The target is a histidine kinase from Erysipelotrichales, possibly a single domain of it.

Target sequence: MQEIAMNILDIAYNSIKAKADLIKIIIYDSSKVNIIKIEIIDNGTGMDQETVKKVINPFYTTRTTRKVGLGIPMFKENIEATGGKFSIESTIGKGTVVTGEFVKNHIDTPPMGNLIDTIVTLIQANDKIDYLFKYTNDDFEFILDTKEIKQILDGVAINLPEIIIWLKNYIKEGLHK

Starting antibody Fv, numbered sequentially along each chain: VH: QVQLQESGPGLVKPSETLSLTCTVSGFTLKYYDLHWVRQAPGKGLEWLGVIDLFDRLFYNTPFTSRLTISVDTSKNQFSLKLSSVTAADTAVYYCARNGLYAILHWGQGTLVTVSS VL: EIVLTQSPDFQSVTPKEKVTITCRASQSVDYLLHWYQQKPDQSPKLLIKHISILQSGIPSRFSGSGSGTDFTLTINSLEAEDAATYYCQQSFSSIKTFGQGTKLEIK

Here is the predicted structure of the unmutated complex.
């Protein structure tokens, strides 16, 4: 079973393919409530309701042998295997919201995995996209807004090797409070 | 620390537009859900609407045609406009903030009276 | 719209007694049910989030329980300062709703 961070990466790549210039990734990770809730929201091209039905239907994806779009059916299956809830909302011209909620203490719930690598990989994949990353657990919240970082960088590319090293350390410190 | 403060006219004439501003400090507006709630005198709390951190607007059903919520991040403010008011819109109006949790931080409230 | 119905609307209580307030939702709200306290001329104050999680600074005499559609706020030993109106609120729907409120008074 894929780690949650890899599911996030796969879903966010769909947002990049949908020509989003803003992607927000919101994680609520609570032992007290016993959930891991993930929302991935983009301002890309969006999908009509027929396309939404197609991308969430494992019967269609499995039968077509297509590799694109396997992230959404796999995410849905992984969540529902834990007794969790999955949803997707999309509107042509407005974008897409993918929501998944794992039951955290379920035996089949995958580990979170490497969120640092996921975030950095997304930033490197397209330096023109702005990302908002917000992680909240029972103890703290961490916010990374690449639009604000790009303003501080004042024309220096966010994906330069030195900047990526700094981002990794910044995220690591923010997630290990 | 986190603070929210409502401001605007205390008296509005019937059929006009009620306009309120919430000024915030101690947090960055765009990272949180921003709510408006009201309470008519002697009545319970009535949720009006929210602008979420994704800039999506959700309005309570009776208000969908009259209510506008907007944000001005450069001024650390978000606003309420309620058009075509009547005496039934007389209430204390609260601005409030949450993120992924319940509504946690409230303004002090401001009374708006709709009267000729 | 998810309707939240509280019971009772009003209760007159003696200090040190146990008080129970119920909230019934018209459909399941999962864990997204919260309790607020409001004293006269004050803003609402979050007591309990997510059914049973006590907000920081709230006395341990307050507790919450329930699941699905039926929820309870309990005050184990009422203090005079607990005279207030109490509201449940759901955040499961994109359109949030409050219960009608329960007013507690001291006898």

All structures and binding effects here are computed rather than measured, so they may be mistaken.

Q: VH Phe54, in CDR-H2, rests against target Lys24, Ile26 and Ile41. What comes of changing phenylalanine 54 to tyrosine?

A: The modelled interaction gets weaker, and the starting design remains the incumbent. Tyrosine keeps those neighbours and adds a hydrogen bond to target Glu39. That bond may not repay the cost of stripping water from a hydroxyl beside the isoleucines.

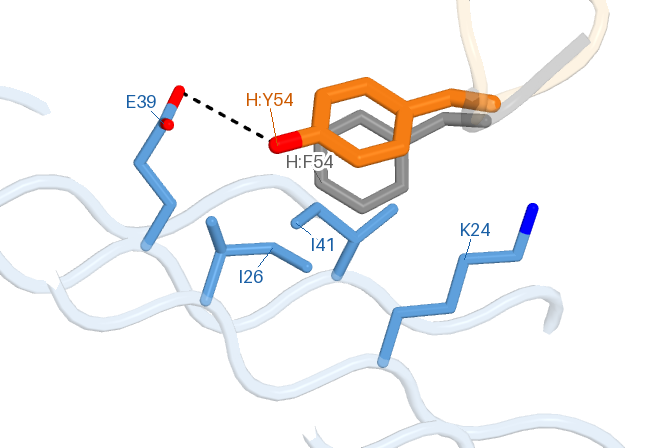
VH phenylalanine 54 to tyrosine, with the old side chain gray, the new one orange, and target Lys24, Ile26, Glu39 and Ile41 blue. Throughout, dashed lines are the polar contacts of just the one model drawn; the description keeps to bonds found in a majority of the models.

Q: VH Leu100, in CDR-H3, touches target Tyr28 and Thr136, while VL Asp30, in CDR-L1, forms a salt bridge with target Lys85. What if VH leucine 100 to phenylalanine is paired with VL aspartate 30 to asparagine?

A: This candidate is expected to be a much weaker binder and is dropped. It cannot be placed reliably on the target. Crowding by the ring or loss of the charge could be responsible.

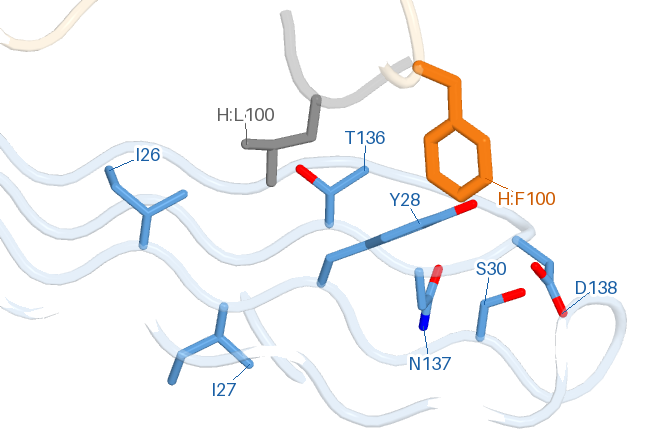
VH leucine 100 to phenylalanine, overlaid on the earlier pose near target Ile26, Tyr28 and Thr136.

Q: VH Tyr101, in CDR-H3, leans on target Tyr28. How does tyrosine 101 to glutamate fare?

A: The modelled interaction gets stronger, and this candidate becomes the incumbent. Glutamate trades the aromatic contact for a salt bridge with target Lys37, and VH Phe54 gains contact with target Glu39. Pairing with the lysine's positive charge is probably worth more than the ring's packing.

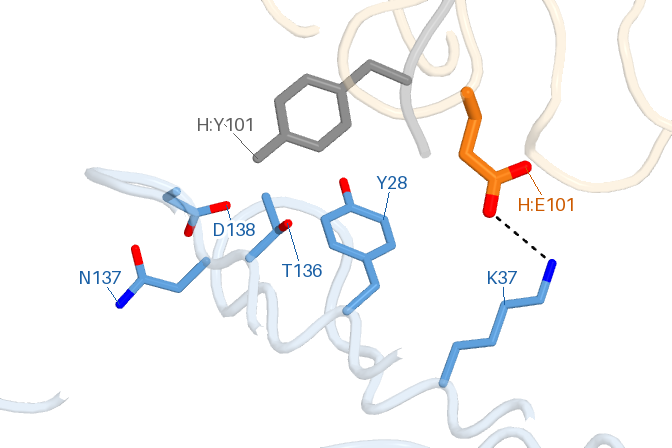
VH tyrosine 101 to glutamate, with target Tyr28, Lys37 and Thr136.

Q: VH Tyr32, in CDR-H1, lies against target Glu141 and hydrogen bonds to it. What follows from tyrosine 32 to phenylalanine?

A: A far weaker binder is expected, so tyrosine stays. No dependable binding position emerges. Since the substitution removes only the hydroxyl, the bond to the target's carboxylate is likely an important anchor.

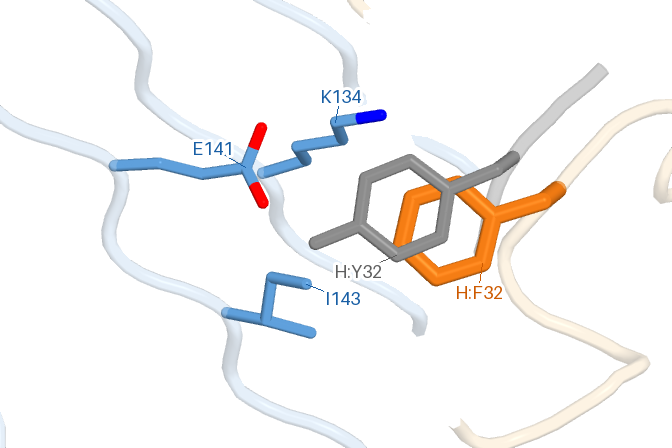
VH tyrosine 32 to phenylalanine, with target Lys134, Glu141 and Ile143.

Q: At that same contact with target Glu141, what does VH tyrosine 32 to arginine do?

A: The modelled interaction gets much weaker, and the incumbent stands. Arginine might seem a natural partner for glutamate, yet the complex has no settled arrangement. A flexible chain may be unable to replace a hydroxyl held on a rigid ring, and nearby target Lys134 could repel it.

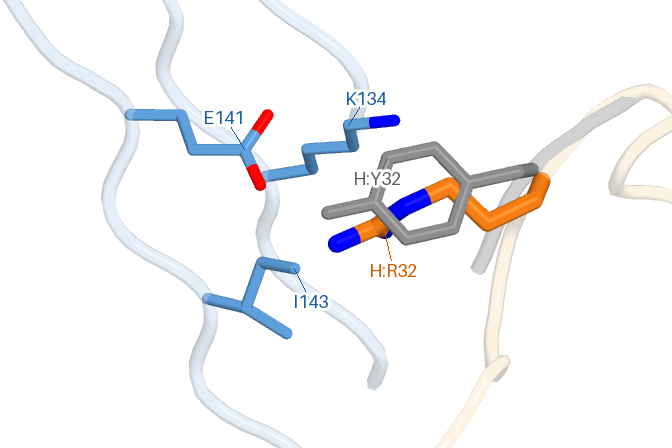
VH tyrosine 32 to arginine, overlaid on the earlier pose beside target Lys134, Glu141 and Ile143.

Q: VH Tyr31, in CDR-H1, nestles against target Leu132, Ile143 and Asp145, with a hydrogen bond to that aspartate and a backbone hydrogen bond to target Lys134. What is the effect of tyrosine 31 to tryptophan?

A: The candidate is expected to bind far more weakly and is set aside. Its placement is uncertain, but the larger ring system plausibly cannot fit while preserving those bonds.

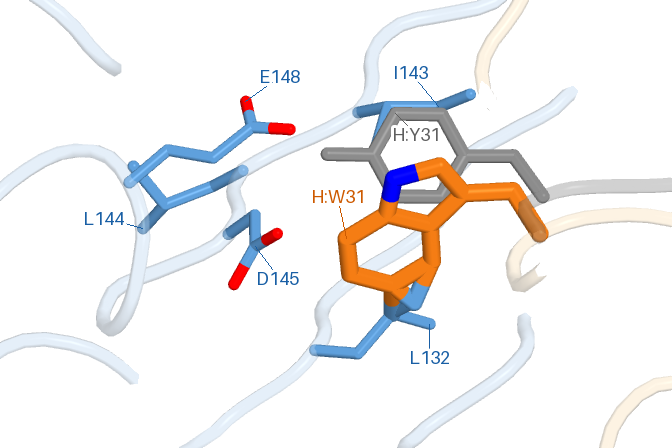
VH tyrosine 31 to tryptophan, with target Leu132, Ile143, Asp145 and Glu148.

Q: In the incumbent, VH Phe54 contacts target Lys24, Ile26, Glu39 and Ile41. What happens with phenylalanine 54 to arginine?

A: The modelled interaction weakens sharply, and phenylalanine is retained. Arginine forms a salt bridge with target Glu39 and still touches Ile41, but loses the packing against Lys24 and Ile26. VH Arg56 also gains a salt bridge, to target Glu89. Together with the tyrosine result, this suggests that the patch values a nonpolar ring above added polar bonds.

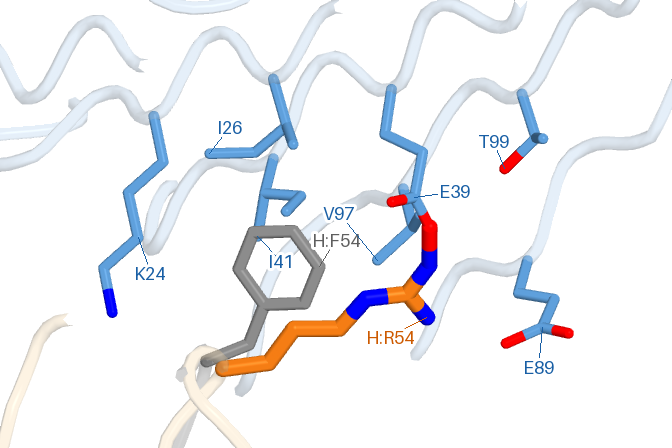
VH phenylalanine 54 to arginine, with target Lys24, Ile26, Glu39, Ile41 and Glu89.

Q: VH Tyr32 bonds to target Glu141, and VH Leu100 meets target Tyr28 and Thr136. How do tyrosine 32 to arginine and leucine 100 to glutamine perform together?

A: The pair is expected to make a much weaker binder, and neither substitution is kept. There is no trustworthy bound structure. Arginine alone already causes a large setback, so little can be concluded about glutamine.

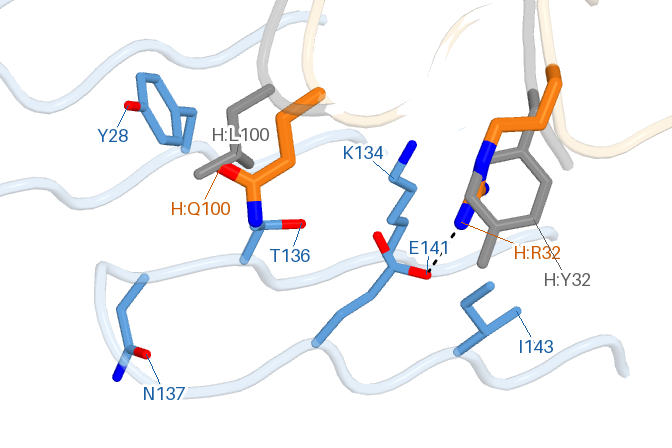
VH tyrosine 32 to arginine and leucine 100 to glutamine, with target Tyr28, Lys134, Thr136 and Glu141.

Q: VH Arg56, in CDR-H2, only grazes target Glu89 and Val97, while VH Leu100 sits against target Tyr28 and Thr136. What about arginine 56 to methionine with leucine 100 to isoleucine?

A: The modelled interaction gets weaker, leaving the incumbent in place. Methionine finds no lasting contact, and isoleucine keeps leucine's partners. The cost could lie in a lost attraction to target Glu89 or in isoleucine's different branching; this candidate cannot separate them.

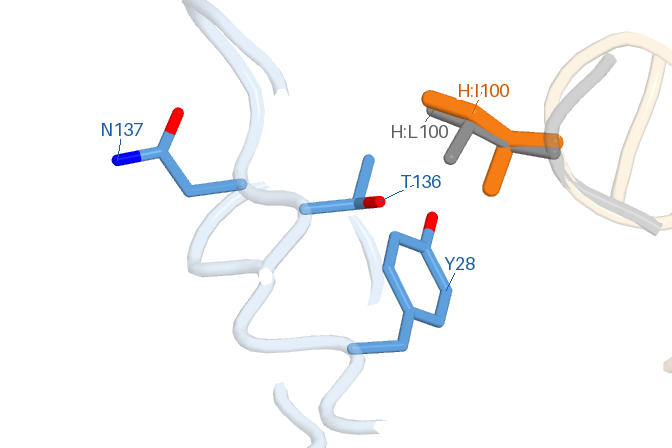
VH leucine 100 to isoleucine, with target Tyr28, Thr136 and Asn137.

Q: VH Tyr31 lies on target Leu132 and Ile143 and bonds to target Lys134 and Asp145. Where does tyrosine 31 to histidine lead?

A: This candidate is expected to be a stronger binder and takes over as incumbent, carrying VH Glu101 with it. Histidine preserves tyrosine's packing partners and hydrogen bonds. Elsewhere, VH Thr28 gains a hydrogen bond to target Glu148, VH Lys30 loses its salt bridges to target Asp145 and Glu148, and VL Tyr31 loses a hydrogen bond to target Glu101. The smaller polar ring may let the loop settle more comfortably, though the contacts alone do not explain the gain.

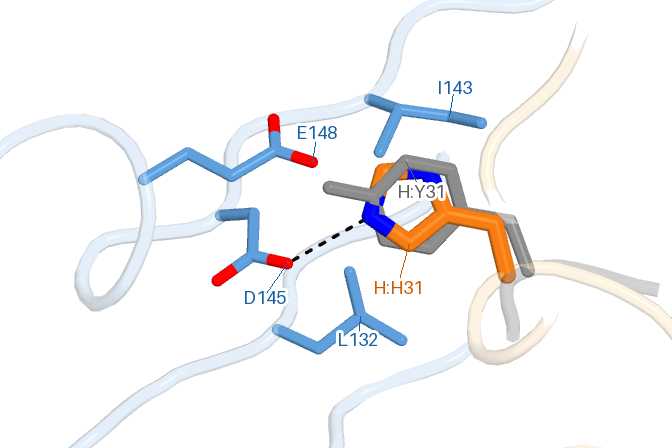
VH tyrosine 31 to histidine, with target Leu132, Ile143, Asp145 and Glu148.

Q: VH His31 now holds those contacts with target Leu132, Lys134, Ile143 and Asp145. What does histidine 31 to valine bring?

A: The modelled interaction gets far weaker, so histidine stays. The antibody finds no convincing position on the target. Valine has neither a flat ring nor a side chain able to hydrogen bond, which suggests that smaller size alone is not what this site rewards.

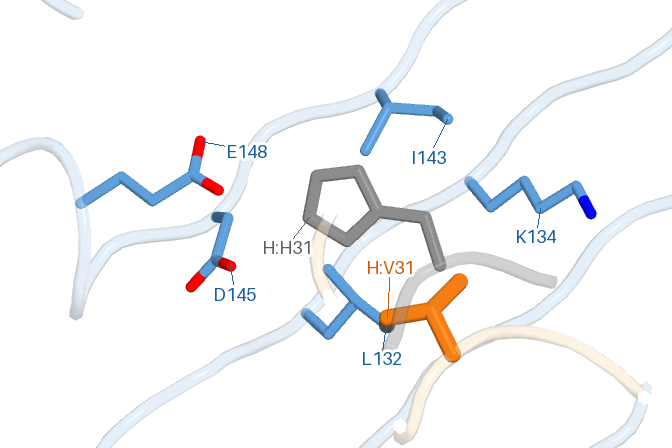
VH histidine 31 to valine, with target Leu132, Lys134, Ile143 and Asp145.

Q: VL Asp30 pairs with target Lys85 while sitting near the like charge of target Glu101. How does aspartate 30 to glutamate compare?

A: Predicted binding is essentially unchanged, and the incumbent keeps aspartate. Glutamate makes the same salt bridge and has the same acidic neighbour, so the extra length seems to matter little.

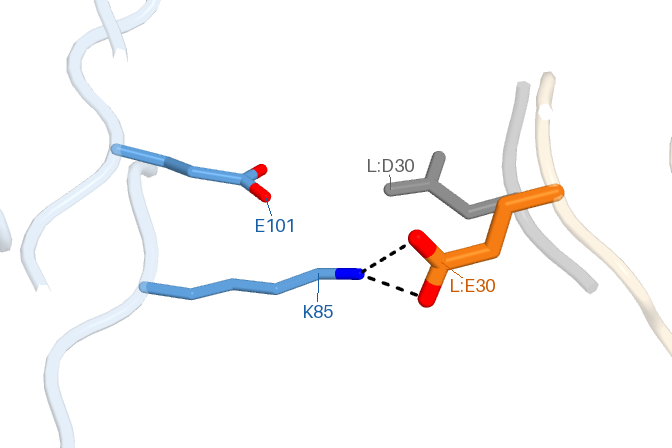
VL aspartate 30 to glutamate, with target Lys85 and Glu101.

Q: VH Lys30, in CDR-H1, now merely brushes target Lys24 and Leu132, and VH Leu57, in CDR-H2, has no persistent target contact. What results from lysine 30 to threonine plus leucine 57 to proline?

A: The modelled interaction gets stronger, and both substitutions pass into the incumbent. VH Thr30 makes a backbone hydrogen bond to target Lys24, VH Pro57 has no stable partner on the target, and VH Phe54 loses contact with target Glu39. Removing a positive charge near target Lys24 may help, or proline may stiffen its loop, but neither can be credited alone.

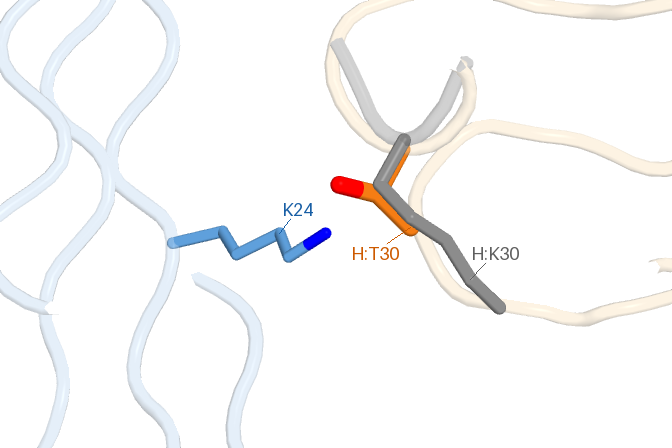
VH lysine 30 to threonine, with target Lys24.

Q: VL Tyr31, in CDR-L1, presses against target Val33 and Ile35. What comes of tyrosine 31 to phenylalanine?

A: A much weaker binder is expected, and the substitution is discarded. Phenylalanine touches the same residues, so the contacts leave the loss unexplained. The hydroxyl may have a polar role, as the earlier bond to target Glu101 hints, although the incumbent lacks that bond.

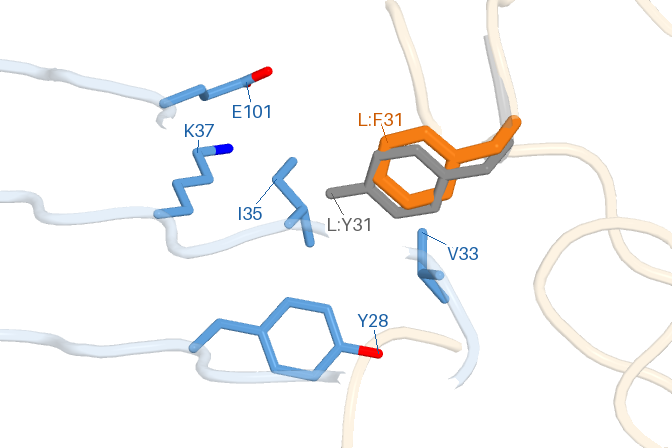
VL tyrosine 31 to phenylalanine, with target Val33, Ile35, Lys37 and Glu101.

Q: VH Glu101 forms a salt bridge with target Lys37, and VL Tyr31 covers target Val33 and Ile35. What if VH glutamate 101 to arginine accompanies VL tyrosine 31 to isoleucine?

A: The modelled interaction gets far weaker, and the incumbent is unchanged. No reliable arrangement is found. Arginine probably repels target Lys37, while isoleucine gives up both ring and hydroxyl, so either could account for the loss.

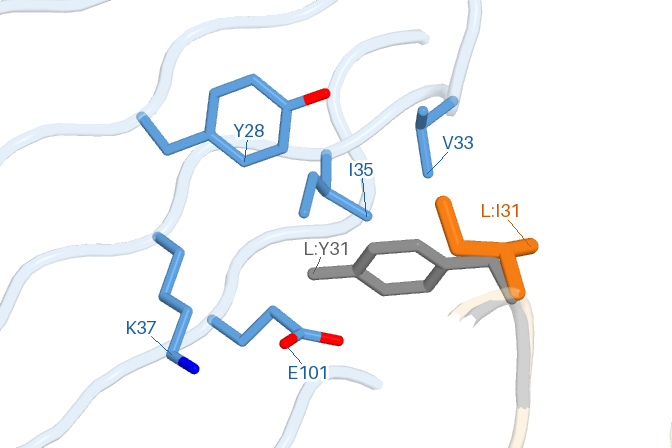
VL tyrosine 31 to isoleucine, overlaid on the earlier pose near target Val33, Ile35 and Lys37.

Q: VL Asp30 is attracted to target Lys85 but lies close to the negative charge of target Glu101. How does aspartate 30 to isoleucine fare?

A: It is expected to be a far weaker binder, so aspartate remains. Isoleucine makes only glancing contact with target Lys85. Because glutamate is tolerated here, the salt bridge appears to outweigh any repulsion from the neighbouring acid.

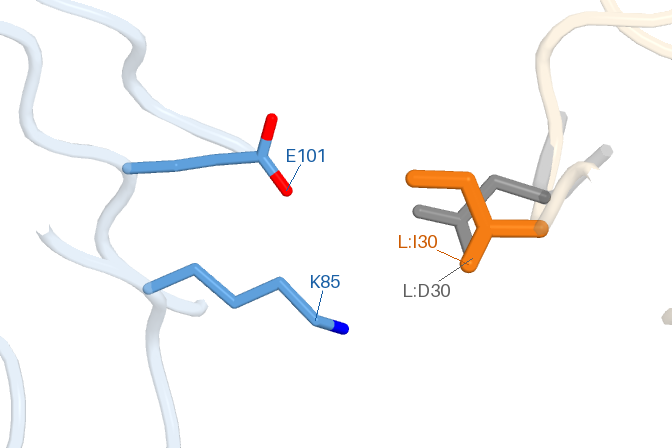
VL aspartate 30 to isoleucine, with target Lys85 and Glu101.

The best design overall carries four VH substitutions: lysine 30 to threonine, tyrosine 31 to histidine, leucine 57 to proline and tyrosine 101 to glutamate. It is expected to be a much stronger binder than the starting antibody, and its interface is modelled with confidence.

Final design: VH: QVQLQESGPGLVKPSETLSLTCTVSGFTLTHYDLHWVRQAPGKGLEWLGVIDLFDRPFYNTPFTSRLTISVDTSKNQFSLKLSSVTAADTAVYYCARNGLEAILHWGQGTLVTVSS VL: EIVLTQSPDFQSVTPKEKVTITCRASQSVDYLLHWYQQKPDQSPKLLIKHISILQSGIPSRFSGSGSGTDFTLTINSLEAEDAATYYCQQSFSSIKTFGQGTKLEIK

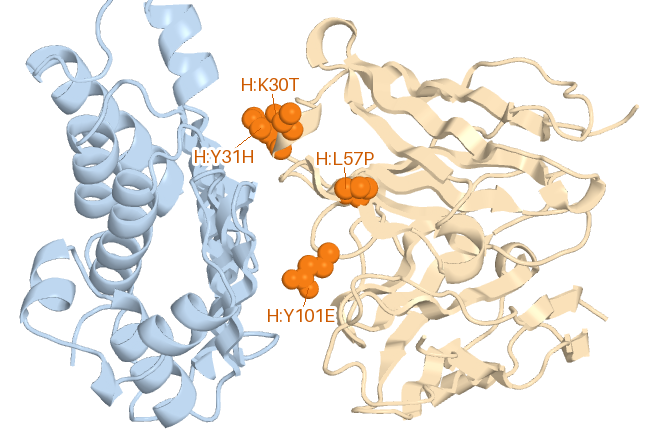
The whole final complex, with the target pale blue, the binder pale orange and side chains that differ from the start as orange spheres.

Against this target, the predictions favor acidic side chains facing particular lysines: glutamate at VH 101 for target Lys37, and aspartate or glutamate at VL 30 for target Lys85. In CDR-H1 they favor a compact, hydrogen-bonding ring at VH 31, preferably histidine, against target Leu132, Ile143 and Asp145, and tyrosine at VH 32 for target Glu141. VH Thr30 and Pro57 are supported only as a pair.

For packing, the predictions prefer phenylalanine at VH 54 against target Lys24 and Ile41, and tyrosine at VL 31 over target Val33 and Ile35. Leucine at VH 100 is a more tentative preference, since it is never changed alone. They disfavor removing the hydroxyl from VH Tyr32 or VL Tyr31, placing tryptophan or valine at VH 31, putting a nonpolar residue at VL 30, and swapping the rings at VH 32 or 54 for arginine, even with a target glutamate within reach.